# Substitutions at a minibinder interface

The target is a conserved domain protein from Eubacteriales.

Target sequence: MYFSSEYADVQLWKGKSLLTWKKRATFDNYRAPATAALELIRQHGCDMVIDARNGFEDEKEDVEWGFAFLLPEMAKSGCRKVWFIMNEVNDIAEEMDMWTAEFLKYFEVGKVDDPEKIGD

Starting binder sequence: PPPPTREERAALAVARSLVKVYGPDAPREGRRYQAEMAERGEGFSESEFRLMMAEIDRLLAAQ

Predicted complex (target, then binder):
């Protein structure tokens, strides 16, 4: 485990930076796990997995930080593909559509409902 | 003292992230970040960039 808090876990998993959301996070509680995931990408030059099965609507300032800083820095650090893990039935579809559109500016995007569907 | 503006909060947040990710290289990486954002018409204003760089220096001095 590279980073762990009440809100998220971050670890190297199948050679990827895996960010697992556990509950709604804002500001420092949101940005610290996301930054830890970026740290792993920078260290390993690897792709990313975002487990959003407990996903939530983000604070607008956190979205702005993500668009302005996190995504460009991930791309600069060697990430080429991002996987989202999402339940087929969920209440964050519009939020995920917004994130997907922005991620596609930098990355290939995959979506699965089961982490076992993500290959090495 | 008055609370920071939204743009000042954004600059401070980027400063903290740069120090976390790049450690002692954060000043160089902050200048690179601003230059790249400015090429896209999205960089911080002069005063916000100075605030970002001052916060980077403050955080490094505290380590």
């Amino acid at each position: 485990m590279y980073f762990s808090s009440e809100y998220a876990d971050v670890q190297l998993w199948k050679g990827k930076s895996l960010l697992t959301w556990k509950k709604r996070a804002t500001f420092d509680n949101y940005r610290a796990p996301a930054t830890a995931a970026l740290e792993l990408i920078r260290q390993h030059g690897c792709d990313m997995v975002i487990d959003a099965r407990n996903g939530f609507e983000d604070e607008k300032e956190d979205v702005e930080w993500g668009f302005a800083f996190l995504l460009p820095e991930m791309a600069k650090s060697g990430c080429r593909k991002v996987w989202f893990i999402m339940n087929e039935v969920n209440d964050i579809a519009e939020e995920m559509d917004m994130w997907t559109a922005e991620f596609l500016k930098y990355f290939e995007v995959g979506k699965v409902d089961d982490p076992e569907k993500i290959g090495d | 003292p008055p609370p920071p503006t939204r743009e000042e909060r954004a600059a401070l947040a980027v400063a903290r992230s740069l120090v976390k990710v790049y450690g002692p290289d954060a000043p160089r990486e902050g200048r690179r970040y601003q230059a790249e954002m400015a090429e896209r018409g999205e960089g911080f204003s002069e005063s916000e960039f100075r605030l970002m760089m001052a916060e980077i220096d403050r955080l490094l001095a505290a380590q």

All structures and outcomes here are computed predictions, untested by experiment.

## The binder's first helix

Candidate 1 changes binder Ser17 to Tyr. In the parent, the best design so far, this serine hydrogen-bonds to target Trp65 and rests against Phe69. Predicted binding drops sharply, and the binder has no reliable placement. A site that suits a small hydroxyl side chain probably lacks room for a ring.

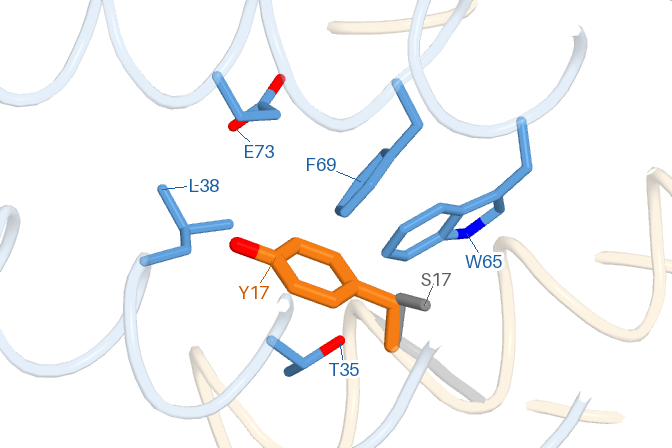
Ser17 (gray) to Tyr (orange), overlaid on the parent's pose, with target residues including Trp65 and Phe69 in blue. Only one of the repeated predictions is pictured each time, with dashes for its possible hydrogen bonds; some don't hold up in repeat predictions, and the text doesn't count them.

Candidate 2 changes Arg16 to Pro, replacing a positive charge that lies near target Arg31. Predicted affinity stands far below the parent's, with no dependable pose. Proline lacks a backbone amide hydrogen, so damage to the helix may outweigh any relief from repulsion.

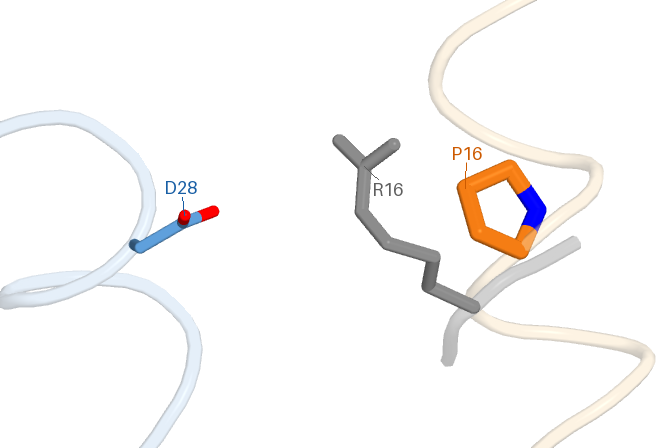
Arg16 to Pro, with target Asp28.

Candidate 3 changes Val21 to Thr, where valine touches target Leu38. Next to the parent, it is predicted to bind worse, and its placement is uncertain. The two side chains have similar shapes, which suggests that valine's nonpolar character matters.

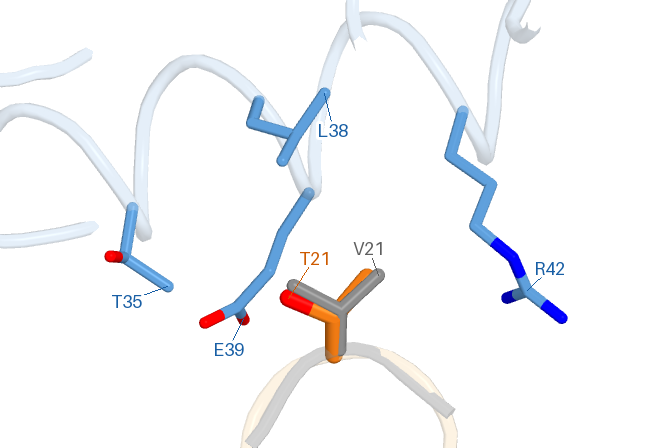
Val21 to Thr on the parent's pose, with target Thr35, Leu38, Glu39 and Arg42.

## The end of helix 2 and the start of helix 1

Candidate 4 changes Met37 to Phe in helix 2, where methionine lies against target Ala68. The variant shows greatly reduced binding in the prediction, without a settled pose. A rigid ring may not fit where a flexible chain does.

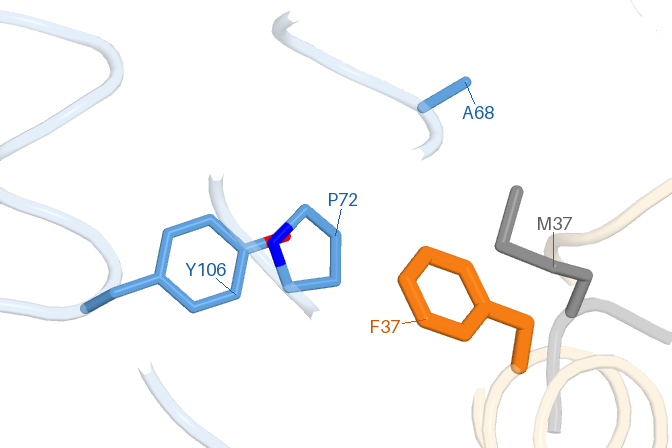
Met37 to Phe, with target Ala68, Pro72 and Tyr106.

Candidate 5 changes Arg40 to Glu, at a helix 2 position that only grazes target Pro72 and Tyr106. Carrying it, the binder is expected to bind far worse than the parent. No trustworthy pose emerges, and the arginine's light contacts do not explain so large a loss.

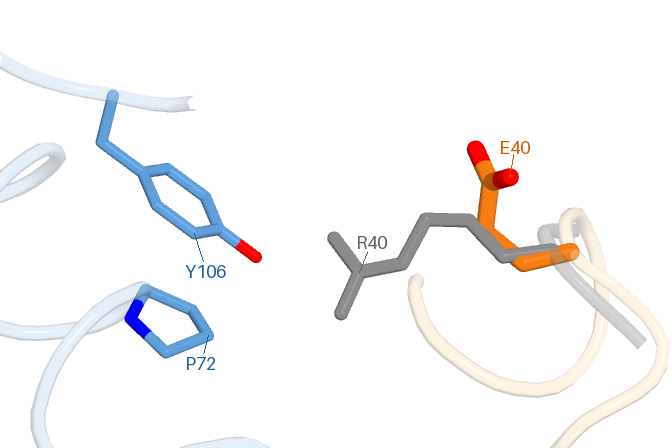
Arg40 to Glu on the parent's pose, with target Pro72 and Tyr106.

Candidate 6 changes Arg6 to Asp, early in helix 1. The arginine leans on target Glu61 and forms a salt bridge with Glu64. Modelled binding falls steeply, leaving the placement unresolved. Reversing the charge likely turns attraction to these glutamates into repulsion.

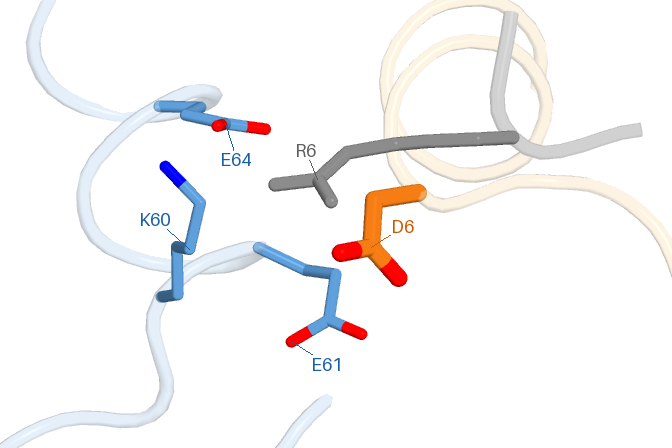
Arg6 to Asp, with target Lys60, Glu61 and Glu64.

Candidate 7 changes Ala13 to Leu, where helix 1 just brushes target Arg31 and Trp65. Computed affinity lies far below the parent's, and no pose is secure. Leucine may be too bulky here, since a light contact need not mean spare room.

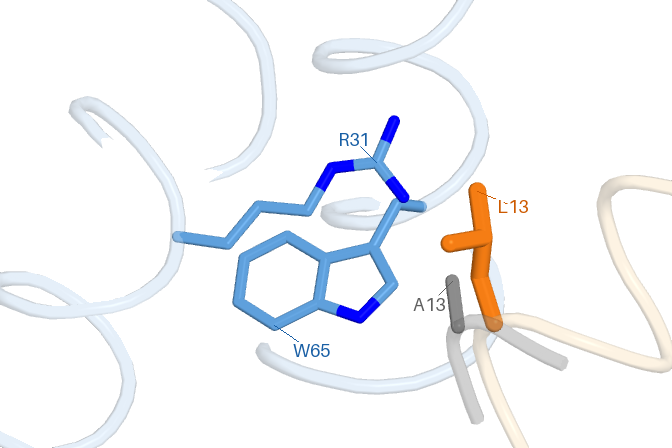
Ala13 to Leu, with target Arg31 and Trp65.

## Around target Phe69, Glu73 and Lys76

Candidate 8 changes Glu36 to Phe in helix 2, where the glutamate sits near the similarly charged target Glu73. Compared with the parent, it is predicted to bind far better, and it becomes the new parent.

Phe36 packs against target Ala75, Lys76 and Tyr106, and the binder shifts. Binder Val14 now meets target Ala68, binder Val21 meets target Phe69, and binder Glu29 makes a backbone hydrogen bond to target Lys76. The salt bridges from binder Arg9 and Arg32 to target Glu61 and Glu73, respectively, are lost, as is the packing of binder Tyr33 on target Phe69. Exchanging a repelling charge for a well-packed ring apparently more than repays these losses.

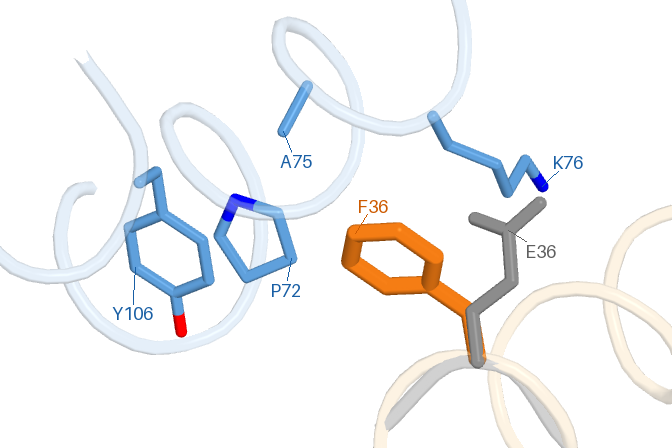
Glu36 to Phe, with the old binder laid onto the new pose beside target Pro72, Ala75, Lys76 and Tyr106.

Candidate 9 combines Arg6 to His with Tyr33 to Ile. The arginine pairs with target Glu64, while the tyrosine, in helix 2, hydrogen-bonds to the backbone of target Ala68 and touches Pro72. The variant shows much weaker predicted binding. His6 contacts target Lys60, Glu61 and Glu64, and Ile33 contacts target Phe69, Pro72 and Glu73, but neither retains its predecessor's polar interaction. Hydrogen bonds from binder Glu29 and Arg40 also disappear. The new packing seems insufficient compensation, though neither substitution can be blamed alone.

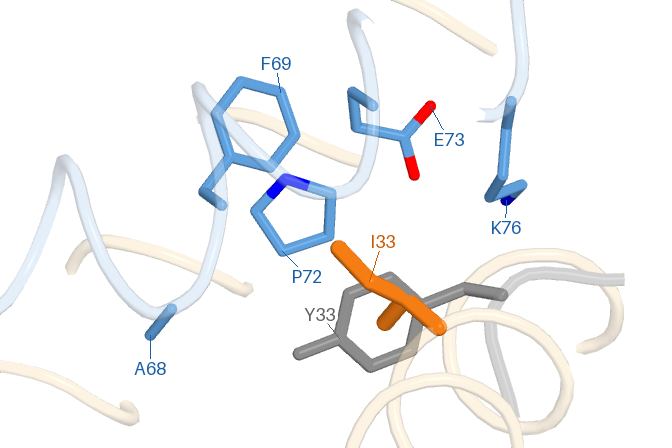
Tyr33 to Ile, with target Ala68, Phe69, Pro72 and Glu73.

Candidate 10 changes Arg32 to Trp and Tyr33 to Trp. The arginine lies against the positive target Lys76, and the tyrosine engages target Ala68 and Pro72. With both substitutions, the binder is expected to bind far worse than the parent. Trp32 still touches target Lys76, and Trp33 keeps the backbone hydrogen bond while packing on target Ala68 and Glu73. However, binder Val14, Val21 and Glu29 lose the contacts gained in candidate 8, so the added bulk may disturb how the helices sit.

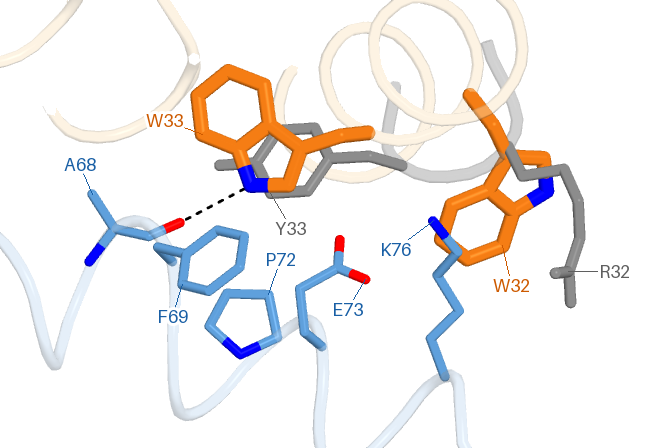
Arg32 to Trp and Tyr33 to Trp, with target Ala68, Pro72, Glu73 and Lys76.

Candidate 11 changes Val21 to Ala in helix 1, where valine now rests on target Phe69. Predicted binding goes down steeply. Ala21 makes a backbone hydrogen bond to target Arg42 but loses the ring contact. Together with the threonine result, this suggests a need for both nonpolar character and sufficient size.

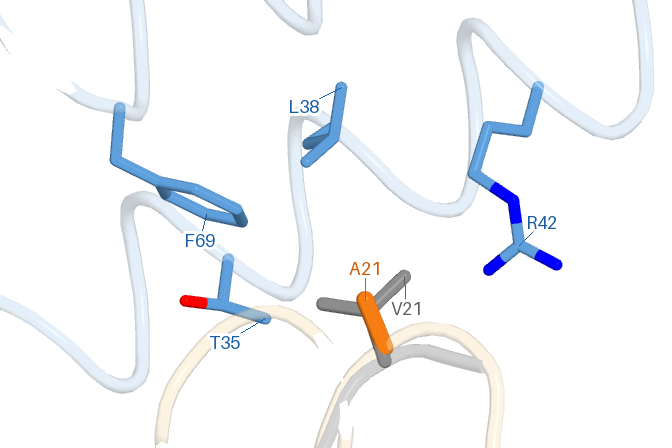
Val21 to Ala, with target Leu38, Arg42 and Phe69.

Candidate 12 pairs Glu29 to Tyr with Phe36 to Leu. The glutamate, although near target Glu73, holds target Lys76 through a salt bridge and a backbone hydrogen bond. The phenylalanine covers target Ala75, Lys76 and Tyr106. Modelled affinity ends up far below the parent's, with no reliable arrangement. Losing the charge pair, the ring at position 36, or both could be responsible.

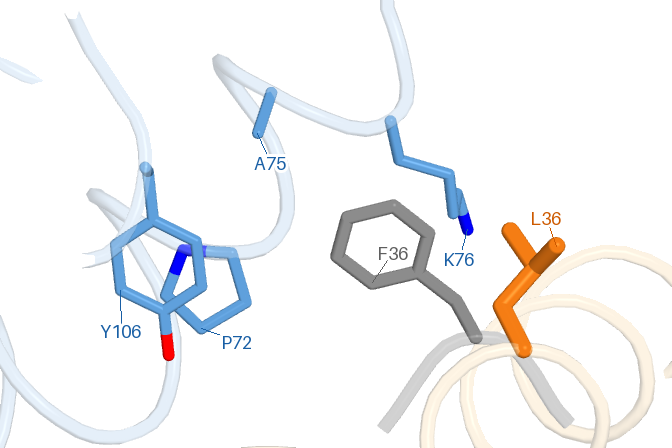
Phe36 to Leu on the parent's pose, with target Pro72, Ala75, Lys76 and Tyr106.

Candidate 13 changes Tyr22 to Asn in helix 1. The tyrosine lies along target Arg42 and hydrogen-bonds to Glu73. Beside the parent, this variant is predicted to bind much worse, and it cannot be placed with confidence. Asparagine is probably too short to serve both partners.

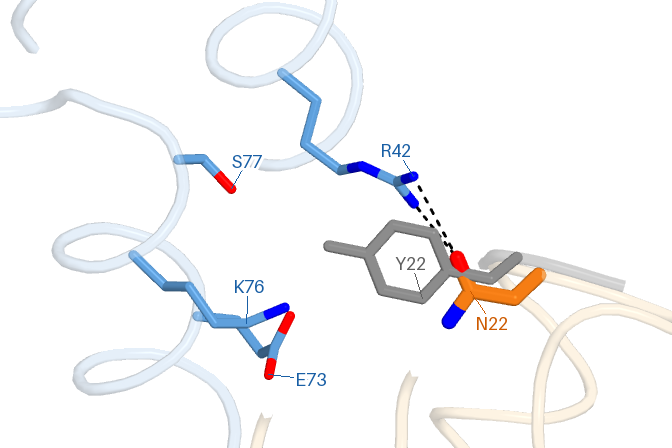
Tyr22 to Asn, with target Arg42, Glu73, Lys76 and Ser77.

Candidate 14 changes Arg32 to Glu and Tyr33 to His, replacing the arginine beside target Lys76 and the tyrosine on target Ala68 and Pro72. The variant shows improved binding in the prediction, and both substitutions pass into the new parent.

His33 keeps the hydrogen bond to the backbone of target Ala68, adds one to Glu73, and nestles against Phe69, Pro72 and Glu73. Glu32 makes only faint contact with target Lys76, but the like-charge pairing is gone. Binder Arg9 and Lys20 regain salt bridges to target Glu61 and Glu39, while binder Val21 leaves target Phe69. Better hydrogen bonding and less repulsion may both contribute, but their effects cannot be separated.

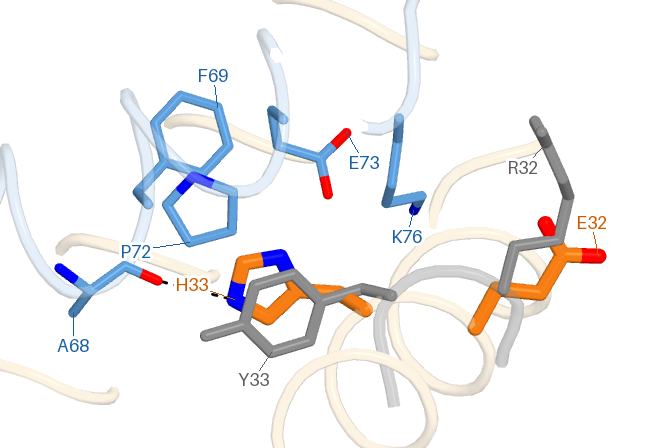
Arg32 to Glu and Tyr33 to His, with target Ala68, Phe69, Pro72, Glu73 and Lys76.

Candidate 15 changes His33 to Pro, replacing the ring that bonds to target Ala68 and Glu73. Carrying proline, the binder is expected to bind far worse than the parent, and its pose is undetermined. Proline cannot donate those hydrogen bonds and probably distorts helix 2.

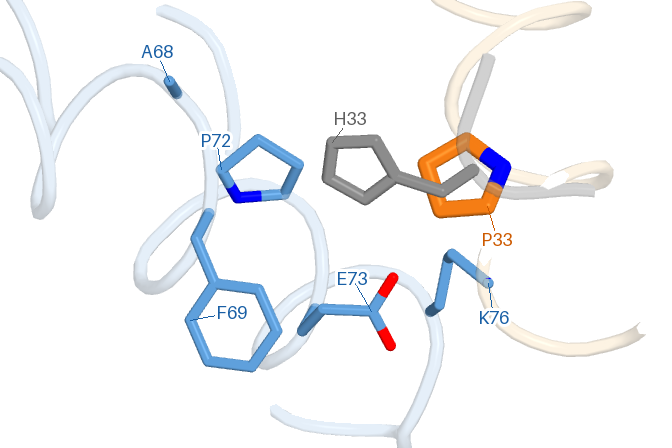
His33 to Pro on the parent's pose, with target Ala68, Phe69, Pro72 and Glu73.

## The loop and the two contact helices

Candidate 16 combines Ala38 to Arg in helix 2 with Glu42 to Pro in the following loop. The alanine has no lasting target contact, while the glutamate pairs with target Lys105 near Glu102. Predicted binding stays about level, and the parent is retained. Neither new residue engages the target consistently. The lost salt bridge may be worth little, perhaps because nearby repulsion offsets it.

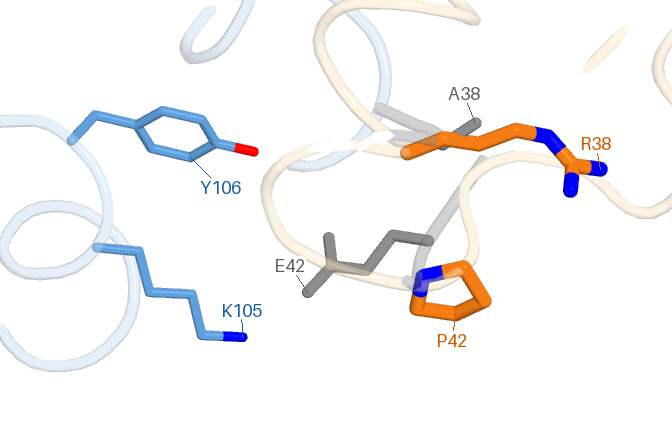
Ala38 to Arg and Glu42 to Pro, with target Lys105 and Tyr106.

Candidate 17 changes Val14 to Gly and Ser17 to Arg in helix 1. Both original residues touch target Phe69, and the serine also bonds to target Trp65. Computed affinity stands far below the parent's, without a credible pose. Glycine may cost packing and helix stability, and arginine may crowd the serine's site, but the two are not tested separately.

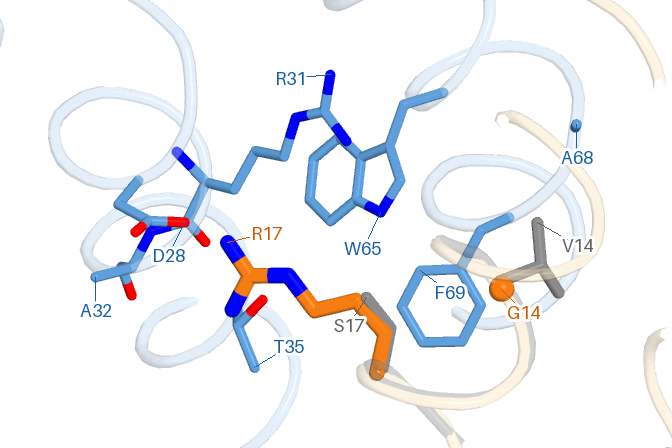
Val14 to Gly and Ser17 to Arg on the parent's pose, with target Arg31, Trp65, Ala68 and Phe69.

Candidate 18 changes His33 to Phe and Glu42 to Asp. The histidine bonds to target Ala68 and Glu73, and the glutamate pairs with target Lys105. Relative to the parent, the variant is predicted to bind worse. Phe33 packs only on target Pro72, Asp42 has no stable partner, and binder Arg9 and Lys20 lose their salt bridges. Since candidate 16 tolerates losing the loop glutamate, the missing histidine hydrogen bonds are a plausible cause, though not an isolated one.

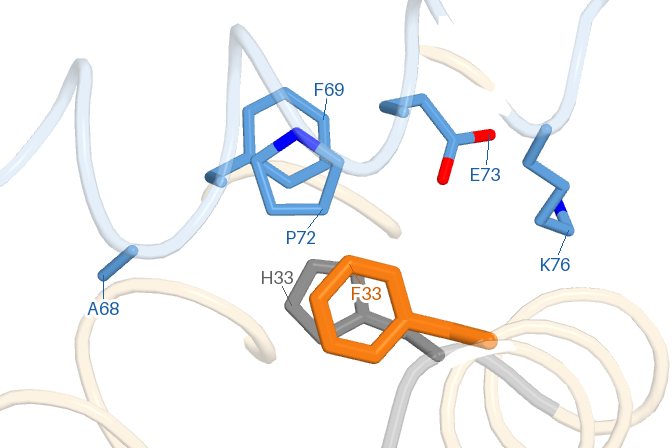
His33 to Phe, with target Ala68, Phe69, Pro72 and Glu73.

Candidate 19 changes Ala10 to Leu, at a helix 1 position with no persistent target contact. The variant shows stronger predicted binding and becomes the parent. Leu10 reaches target Glu64, Trp65 and Ala68, probably filling space that alanine leaves empty. The same substitution at position 13, a helical turn away, has the opposite effect, so the value of added bulk appears to depend on local room.

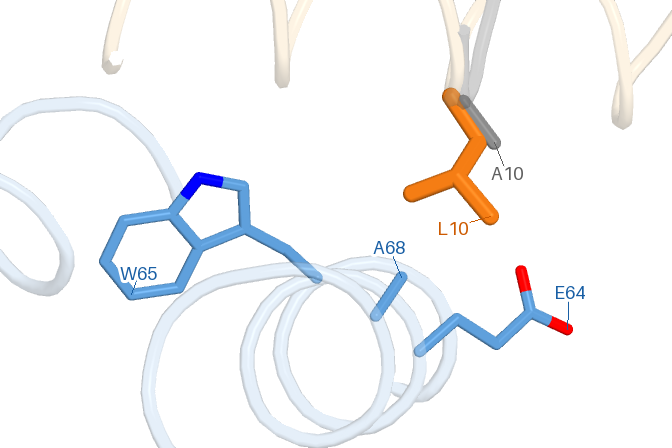
Ala10 to Leu, with target Glu64, Trp65 and Ala68.

## The whole interface

Candidate 19 is the best design overall and is predicted to bind far better than the start. It carries Ala10 to Leu, Arg32 to Glu, Tyr33 to His and Glu36 to Phe.

Final binder sequence: PPPPTREERLALAVARSLVKVYGPDAPREGREHQAFMAERGEGFSESEFRLMMAEIDRLLAAQ

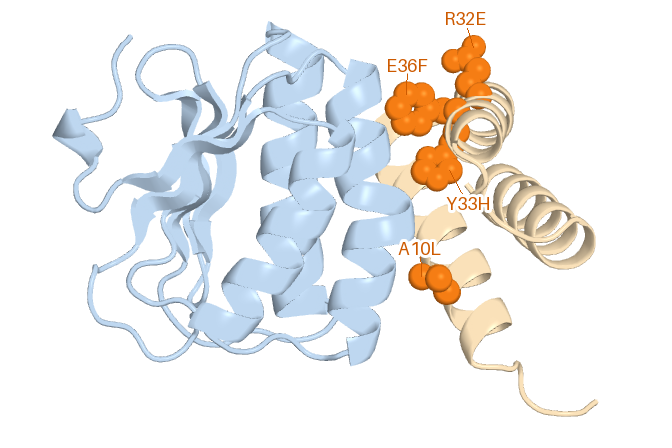
The final complex, with the target pale blue, the binder pale orange and side chains that differ from the start as orange spheres.

On helix 1, the predictions favor nonpolar side chains at positions 10, 14 and 18 against the target patch formed by Trp65, Ala68 and Phe69. They favor small residues alongside, with alanine at 13 and a hydrogen-bonding serine at 17. Valine suits position 21, and tyrosine at 22 spans target Arg42 and Glu73. Positive residues at 6, 9 and 20 complement target Glu64, Glu61 and Glu39.

On helix 2, they favor phenylalanine at 36 against target Pro72, Ala75, Lys76 and Tyr106. Histidine at 33, introduced together with glutamate at 32, supplies hydrogen bonds to target Ala68 and Glu73. Binder Glu29, Met37 and Arg40 are best retained.

The predictions disfavor proline within either helix, bulky replacements at 13 or 17, phenylalanine at 37, acidic residues at 6, 36 or 40, and shorter side chains at 21 or 22.